Designing a nanobody against a HicB family antitoxin

The target is the toxin-antitoxin system HicB family antitoxin from Cyanophyceae: MTNTISHRGYVGQVTIDVEDNCLYAQLINAPKVHFTCEGQTVSELVKSFSSWIDDYIAGFSEAGLDVVQPQVLAAA

The starting nanobody, numbered sequentially, is the first reference: QVQLQESGGGLEQPGGSLRLSCATSGVIYRILANGWYRQAPGKQRELVATFILNEDPEYADFVEGRFTISRDNAKNTVYLQMNGLRPEDTAVYYCHALVQISRGSGLRNYWGQGTQVTVSS

Predicted complex (target, then binder):
């Protein structure tokens, strides 16, 4: 069982942060793209993750830079 | 709220050198890409050199080893050392940064005002 969320093939590993009383997601399947986001609910977390991924793709494309493609993860 | 301040352009002879600087200031969580583009009259803006995702820098093919990008992360400043200048390097050079302004917010492209580099005989 994995606690993950996904958007456009990008996968975020979900973790509970007891000290900050929040959920966060860490991007795990795009080499060298180090991103985390947080939310108070799963819905907020998914929204933040999805928005960041959209902005990443659009921003790199607009700047003429290669977008790091998501890797297919081994089944968990 | 994010500002890019370029400097170091000017007039130079073929074979000469210039060093460009660009300081990024404002509310910055981190910078995902930071580098230089150029635009000559009548041409499209093109990548010169950039740092991407804390990797070794990428250079356009036309650089041919003549330019070196470097950075000082403590100052959020990127530099372009331009050696062996040629007349075809004449252009406005723009600093670029793709900046994430907070831990959970999106990214935006930011551009400087540009600094003129002129190489004439």
């Amino acid at each position: 069982m994995t606690n993950t969320i996904s958007h456009r093939g990008y996968v975020g590993q979900v973790t509970i942060d007891v000290e900050d009383n929040c959920l966060y997601a860490q991007l795990i399947n795009a080499p060298k793209v180090h991103f985390t986001c947080e939310g108070q609910t799963v819905s907020e977390l998914v929204k933040s993750f999805s928005s960041w991924i959209d902005d990443y793709i659009a921003g790199f494309s607009e700047a003429g830079l290669d977008v790091v493609q998501p890797q297919v993860l081994a089944a968990a | 709220q994010v500002q890019l301040q370029e400097s170091g352009g000017g007039l130079e002879q073929p074979g000469g050198s210039l060093r460009l600087s660009c300081a990024t200031s404002g509310v910055i969580y981190r910078i995902l890409a930071n580098g230089w583009y150029r635009q000559a009259p009548g041409k499209q803006r093109e990548l010169v050199a950039t740092f991407i995702l804390n990797e070794d820098p990428e250079y356009a093919d036309f650089v041919e080893g003549r330019f070196t990008i470097s950075r000082d992360n403590a100052k959020n400043t990127v530099y372009l050392q331009m050696n062996g200048l040629r007349p075809e390097d004449t252009a406005v050079y723009y600093c670029h940064a793709l900046v994430q302004i907070s831990r959970g917010s999106g990214l935006r492209n930011y551009w400087g005002q540009g600094t003129q580099v002129t190489v004439s005989s």

All structures and binding outcomes here are computed predictions, not measurements.

Would the mutant with p.Gln100Met and p.Asn109His bind more weakly than the reference, or more strongly?

Prediction: More weakly. In the reference, binder Gln100 hydrogen-bonds to target Trp52, and binder Asn109 to target Glu62 and the Gly59 backbone. The mutant cannot be placed reliably, so disruption of these CDR3 bonds is only a plausible explanation.

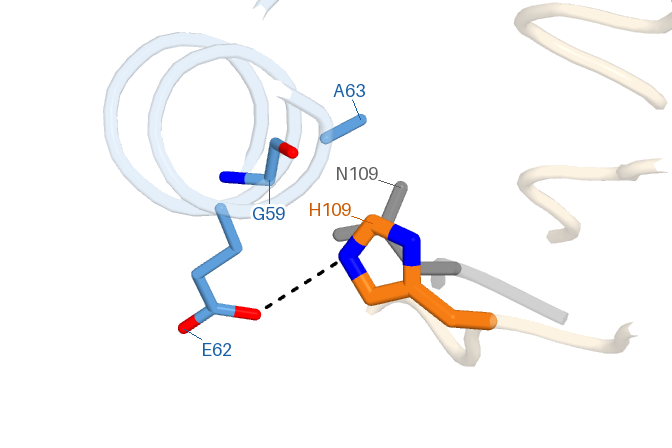
The p.Asn109His change beside target Gly59, Glu62 and Ala63, with the old side chain gray, the new one orange and target residues blue. In every panel, a dashed line is a polar contact in that particular model; the text follows the consensus of the predictions, so the two can differ.

I'm tempted to drop the mutant with p.Leu53Thr, p.Leu98Tyr and p.Asn109Ser. Would I miss a better binder?

Prediction: No, expected binding declines sharply. Binder Leu53 normally rests against target Val33 and Phe60, and binder Leu98 against target Gly59 and Phe60. Adding hydroxyls to this nonpolar patch may be costly, as may shortening binder residue 109, but no dependable complex emerges.

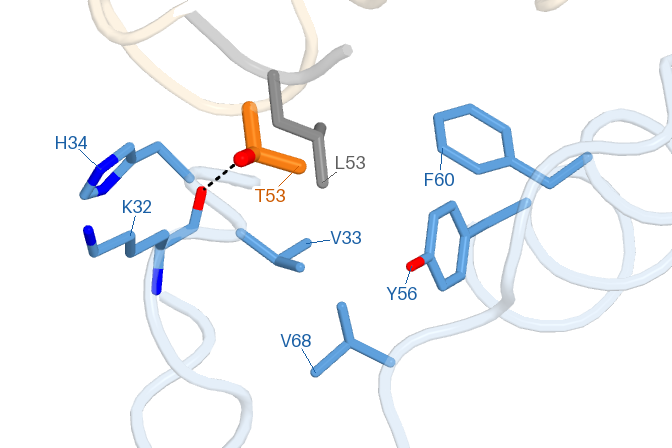
The p.Leu53Thr change near target Lys32, Val33, Tyr56 and Phe60.

Is my colleague right that p.Leu53Val with p.Glu55Lys binds more poorly than the reference?

Prediction: Yes, modelled binding is far poorer. Binder Glu55 forms a salt bridge with target Lys32, which lysine could repel, while valine offers less reach toward target Val33 and Phe60. Both ideas are tentative because the mutant's placement is uncertain.

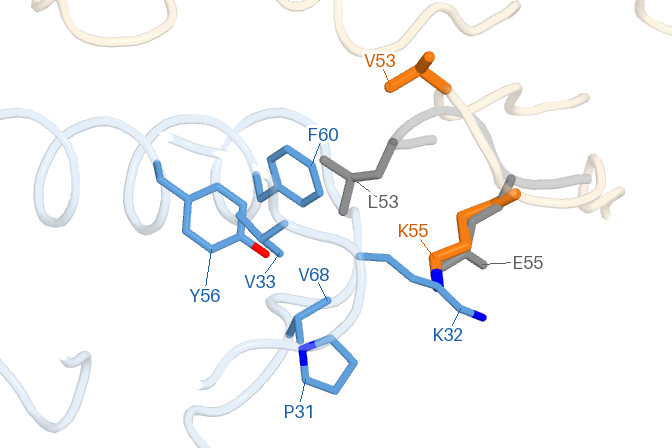
The p.Glu55Lys and p.Leu53Val changes, overlaid on the reference pose, near target Lys32, Val33 and Phe60.

Do p.Ile52Val and p.Leu98Phe bring about stronger binding?

Prediction: Yes, stronger binding is expected, and this mutant becomes the reference. Binder Phe98 keeps leucine's contacts with target Gly59 and Phe60 and adds Tyr56. Binder Val52 gives up target Leu65 but retains Phe60, which binder Ala33 now also meets. A ring plausibly suits this aromatic helix face, where glycine leaves room, though neither change is tested alone.

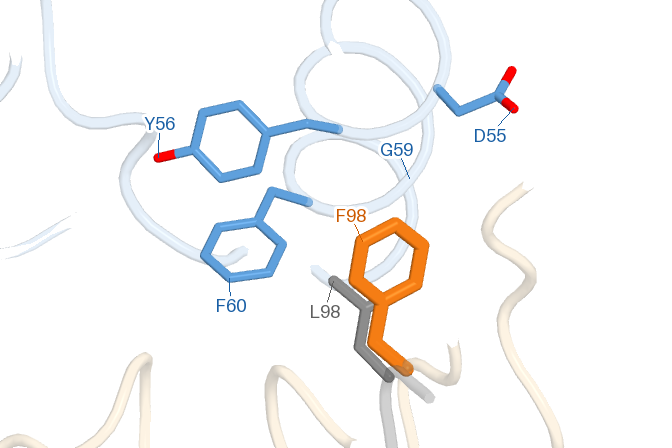
The p.Leu98Phe change beside target Tyr56, Gly59 and Phe60.

Would p.Leu32Met with p.Phe98Val weaken binding or strengthen it?

Prediction: Weaken it, most likely. Binder Met32 keeps target Trp52 and adds Phe60, but binder Val98 loses target Tyr56 and Gly59. Binder Leu53 also leaves target Phe60. Valine seems too short to cover the helix as the ring does.

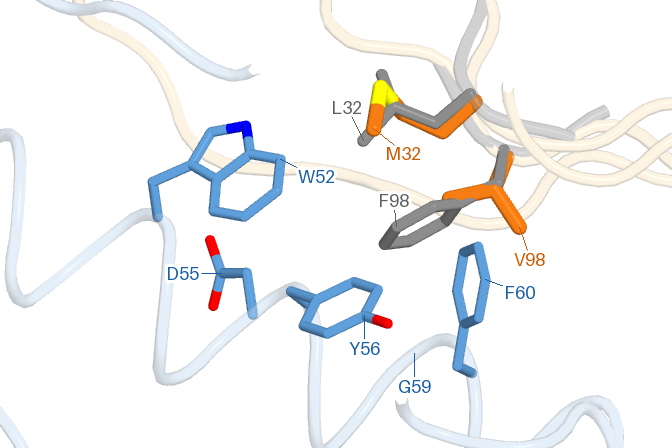
The p.Phe98Val and p.Leu32Met changes near target Trp52, Tyr56, Gly59 and Phe60.

If I discard the mutant with p.Ala33Leu, p.Phe98Trp and p.Arg103Ile, do I lose a better binder?

Prediction: No, computed binding declines. Binder Leu33 adds target Leu65, and binder Trp98 adds target Asp55. Binder Ile103 lies along target Thr36, Cys37 and Glu38 without arginine's salt bridge to Glu38. Hydrogen bonds to target Trp52 and the Gly59 and Ala63 backbones disappear, although binder Gln100 finds the target Thr36 backbone. The added bulk may displace polar partners.

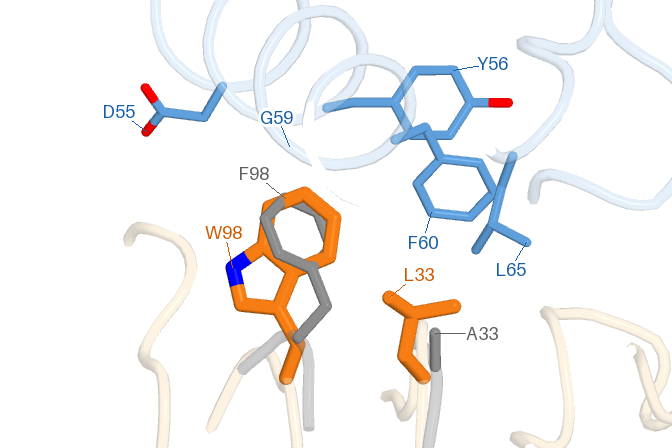
The p.Phe98Trp and p.Ala33Leu changes near target Asp55, Tyr56, Phe60 and Leu65.

My colleague thinks p.Val52Lys with p.Glu55Val binds more poorly than the reference. Is that true?

Prediction: No, modelled binding is comparable, and the reference stays. Binder Lys52 still touches target Phe60, binder Val55 touches target Lys32 without a salt bridge, and binder His96 settles against target Ala63. The bridge appears dispensable in this combination.

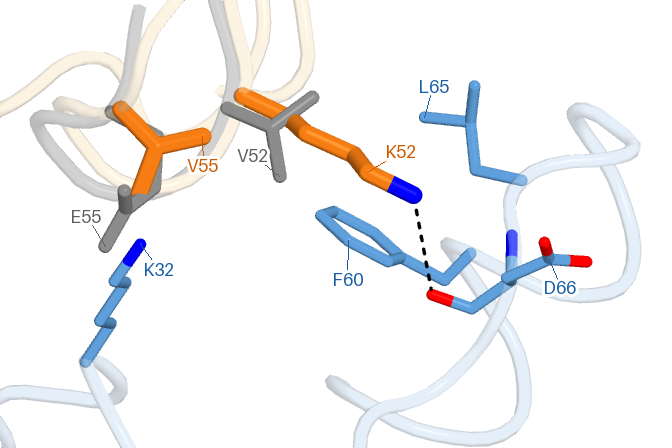
The p.Val52Lys and p.Glu55Val changes near target Lys32, Phe60 and Leu65.

Does combining p.Glu55Ile and p.Leu107Asp strengthen binding?

Prediction: No, expected binding weakens greatly, with no reliable bound arrangement. In the reference, binder Leu107 lies against target Trp52, Asp55 and Tyr56, and its backbone hydrogen-bonds to that Asp55. A negative charge probably fits badly beside two rings and another acid, although the isoleucine may contribute too.

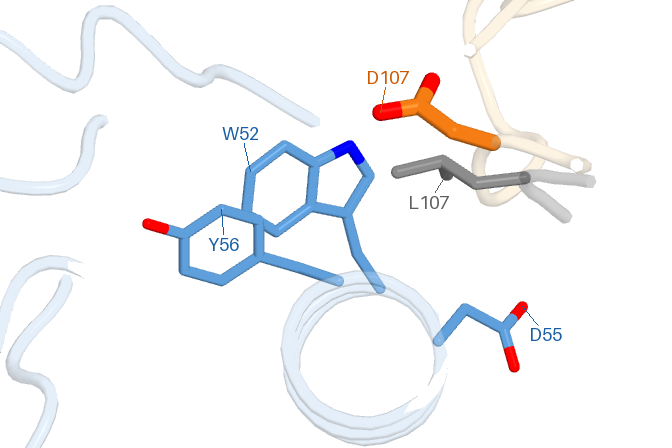
The p.Leu107Asp change, overlaid on the reference pose, beside target Trp52, Asp55 and Tyr56.

Would the mutant with p.Val52Leu and p.Arg103Ser bind more weakly or more strongly?

Prediction: Probably neither, so the reference stands. Binder Leu52 reaches target Leu65 as well as Phe60. Binder Ser103 loses the salt bridge to target Glu38 and only grazes Phe35 and Thr36. Either the bridge matters little or the extra packing offsets its loss.

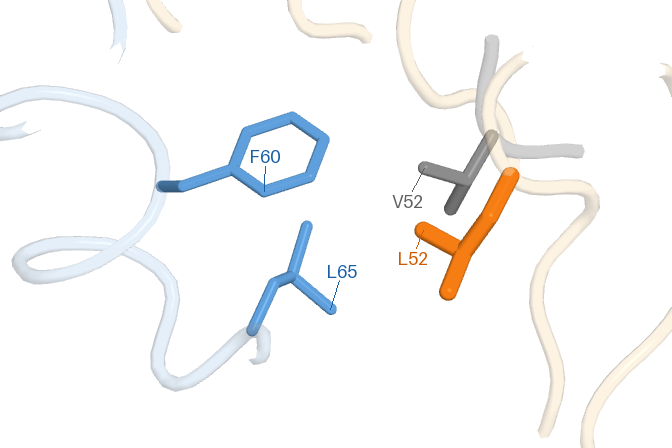
The p.Val52Leu change beside target Phe60 and Leu65.

Would leaving out the mutant with p.His96Val and p.Asn109Lys mean missing a better binder?

Prediction: No, computed binding falls steeply. Binder His96 only brushes target Ala63 and Leu65, whereas binder Asn109 hydrogen-bonds to target Gly59 and Glu62. Lysine could attract that glutamate, but may be too long to reproduce asparagine's bonds. There is no trustworthy mutant structure to check this against.

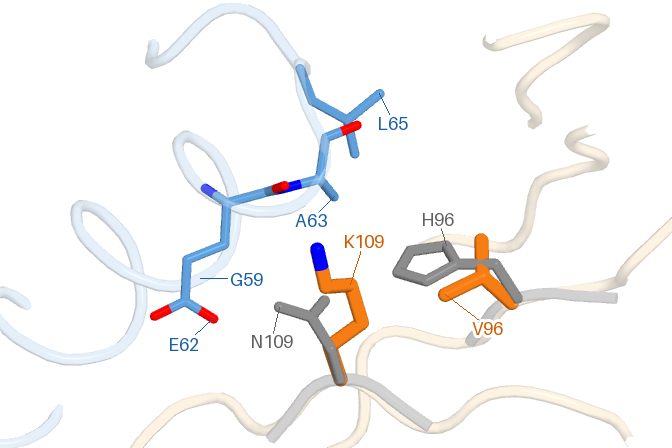
The p.Asn109Lys and p.His96Val changes, overlaid on the reference pose, near target Gly59, Glu62, Ala63 and Leu65.

Is it true, as my colleague thinks, that p.Leu53Glu, p.Glu55Leu and p.Phe98Ser together impair binding?

Prediction: Yes, poorer binding is expected. Binder Glu53 leaves target Phe60, which binder Ser98 scarcely reaches, and binder Leu55 touches target Lys32 without pairing charges. Binder Gln100 loses its bond to target Trp52. New contacts from binder Thr50 to target Leu65 and binder Asn54 to target Lys32 apparently cannot make up for uncovering the aromatic patch.

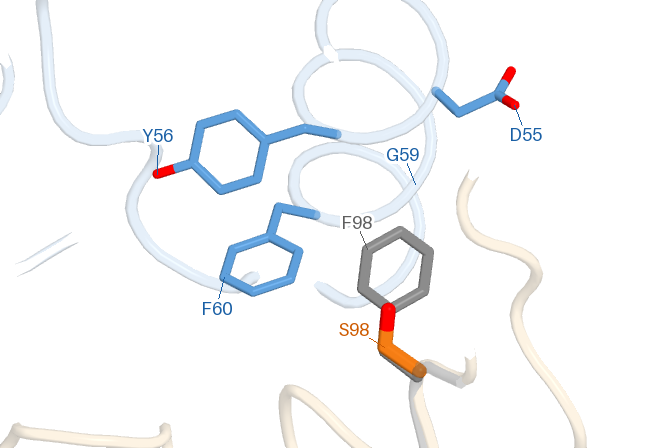
The p.Phe98Ser change beside target Tyr56, Gly59 and Phe60.

Do p.His96Ser and p.Leu107Asn give stronger binding than the reference?

Prediction: No, modelled binding weakens. Binder Ser96 makes no lasting contact. Binder Asn107 keeps target Trp52 and the backbone hydrogen bond but no longer nestles against target Asp55 and Tyr56, suggesting that leucine's nonpolar surface matters. Elsewhere, binder Thr50 gains target Leu65, but binder Leu53 loses target Phe60 and binder Glu58 approaches the like-charged target Asp66.

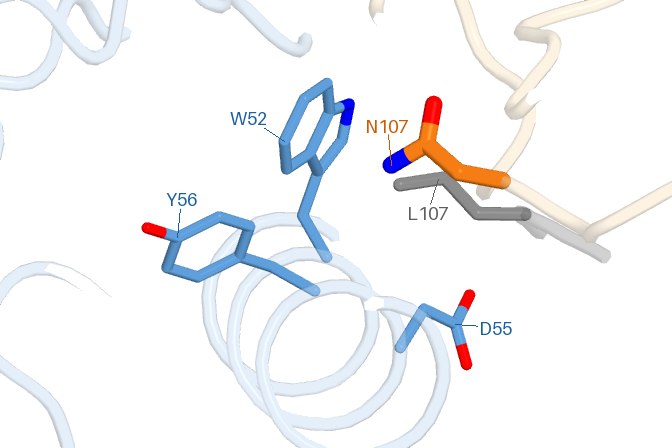
The p.Leu107Asn change beside target Trp52, Asp55 and Tyr56.

Would p.Ala33Ile, p.Thr50Trp and p.Phe98Tyr together make binding weaker or stronger?

Prediction: Much weaker, most likely. Binder Ala33 and Phe98 already meet target Phe60, and binder Thr50 skims target Leu65. Enlarging all three may overcrowd this region, though the mutant has no convincing placement to confirm it.

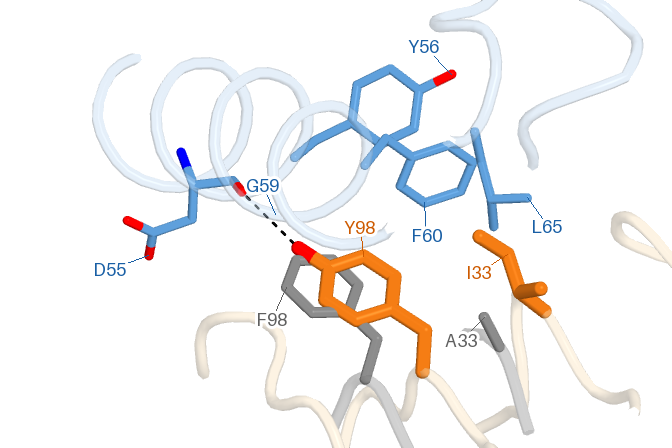
The p.Phe98Tyr and p.Ala33Ile changes near target Tyr56, Phe60 and Leu65.

I'm tempted to skip the mutant with p.Thr50Leu, p.Arg103His and p.Asn109Thr. Would I overlook a better binder?

Prediction: No, expected binding drops sharply. Binder Leu50 rests on target Leu65, but binder His103 meets target Glu38 without a salt bridge, binder Thr109 disengages, and binder Ala33 loses target Phe60. Since an earlier mutant tolerates losing that bridge, the missing asparagine bonds are the likelier cause.

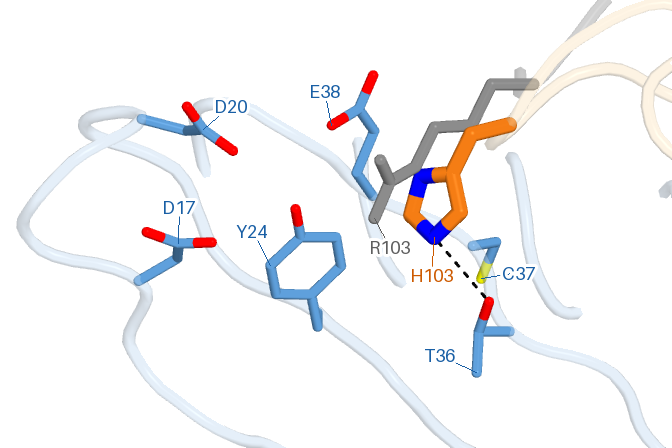
The p.Arg103His change near target Tyr24, Thr36, Cys37 and Glu38.

My colleague expects p.Ala33Trp with p.Leu107His to bind more poorly than the reference. Do you agree?

Prediction: Yes, computed binding is far poorer, and the bound orientation is unresolved. Tryptophan may not fit where binder Ala33 meets target Phe60, and polar histidine may be a poor substitute for leucine against target Trp52 and Tyr56.

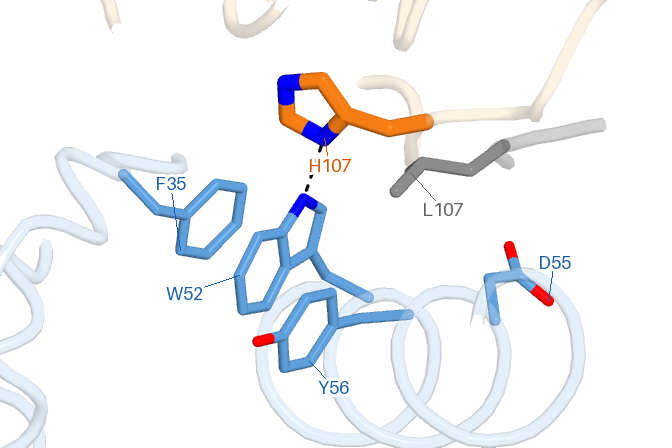
The p.Leu107His change beside target Trp52, Asp55 and Tyr56.

Do p.Leu53Phe, p.Gln100Glu and p.Ser102Leu bring about stronger binding?

Prediction: Yes, modelled binding strengthens, and this mutant becomes the reference. Binder Phe53 spans target Lys32, Val33, Tyr56 and Phe60, where leucine meets only Phe60. Binder Glu100 keeps the bond to target Trp52, and binder Leu102 has no persistent contact. Binder His96 gains target Ala63 and binder Arg103 hydrogen-bonds to target Thr36, while binder Leu32 leaves target Trp52. Broader aromatic packing is a plausible cause, but no change is isolated.

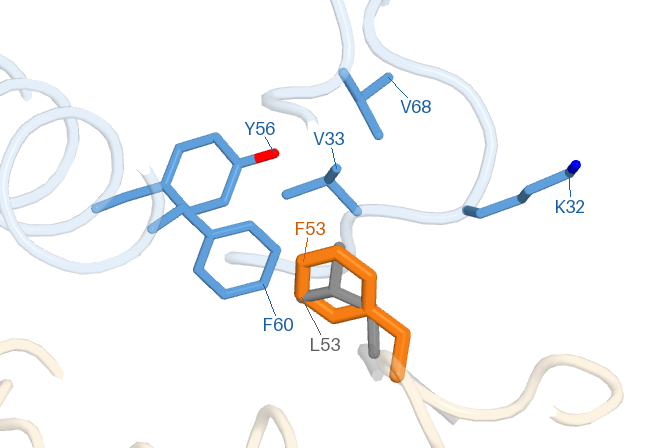
The p.Leu53Phe change beside target Lys32, Val33, Tyr56 and Phe60.

Would the mutant with p.Glu55Asp and p.Gly106Arg bind more weakly than this reference, or more strongly?

Prediction: More weakly, most likely. Binder Asp55 still touches target Lys32, and binder Arg106 only grazes target Asp55. Binder Leu32, Leu107 and Asn109 even regain interactions, so the contacts do not explain the decline.

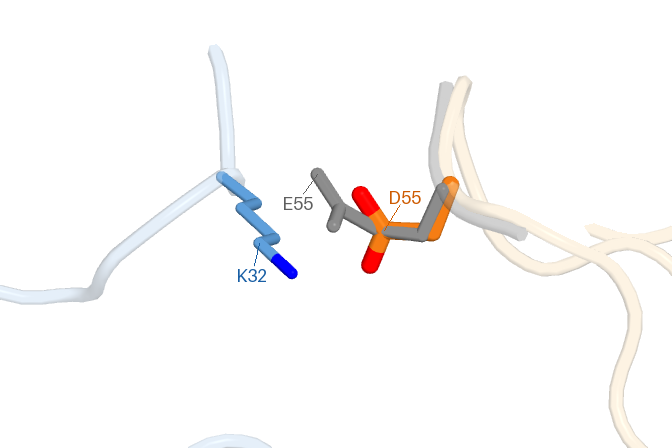
The p.Glu55Asp change beside target Lys32.

The best design carries p.Ile52Val, p.Leu53Phe, p.Leu98Phe, p.Gln100Glu and p.Ser102Leu. Its interface is modelled with confidence, and it is predicted to bind far better than the starting nanobody: QVQLQESGGGLEQPGGSLRLSCATSGVIYRILANGWYRQAPGKQRELVATFVFNEDPEYADFVEGRFTISRDNAKNTVYLQMNGLRPEDTAVYYCHAFVEILRGSGLRNYWGQGTQVTVSS

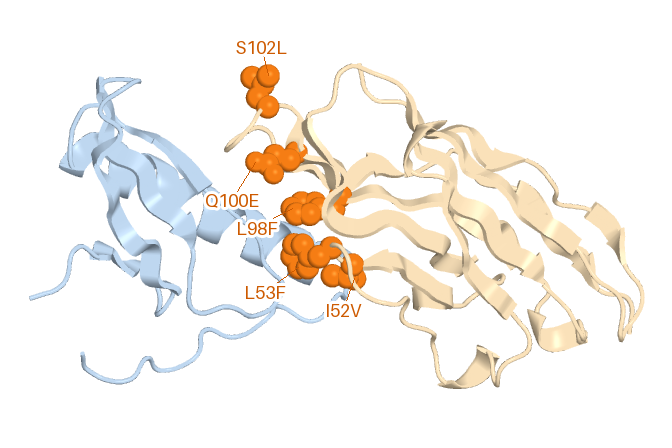
The final complex, with the target pale blue, the binder pale orange and side chains that differ from the start as orange spheres.

The predictions favor nonpolar cover for the target helix bearing Trp52, Tyr56, Gly59 and Phe60. On the binder, that means phenylalanine at 53 and 98, leucine at 107 and a small alanine at 33. Hydrogen bonds surround this core: binder Asn109 to target Gly59 and Glu62, binder Glu100 to target Trp52, and binder Arg30 and Tyr37 to the backbones of target His34 and Ala63, respectively. Binder position 52 is more permissive, and the salt bridges from binder positions 55 and 103 each appear dispensable in some combinations.

Because the changes always come in groups, these preferences are inferences. The predictions argue against replacing binder Asn109, putting polar or charged side chains at 107, enlarging 33, or exchanging Phe98 for something smaller, bulkier or more polar.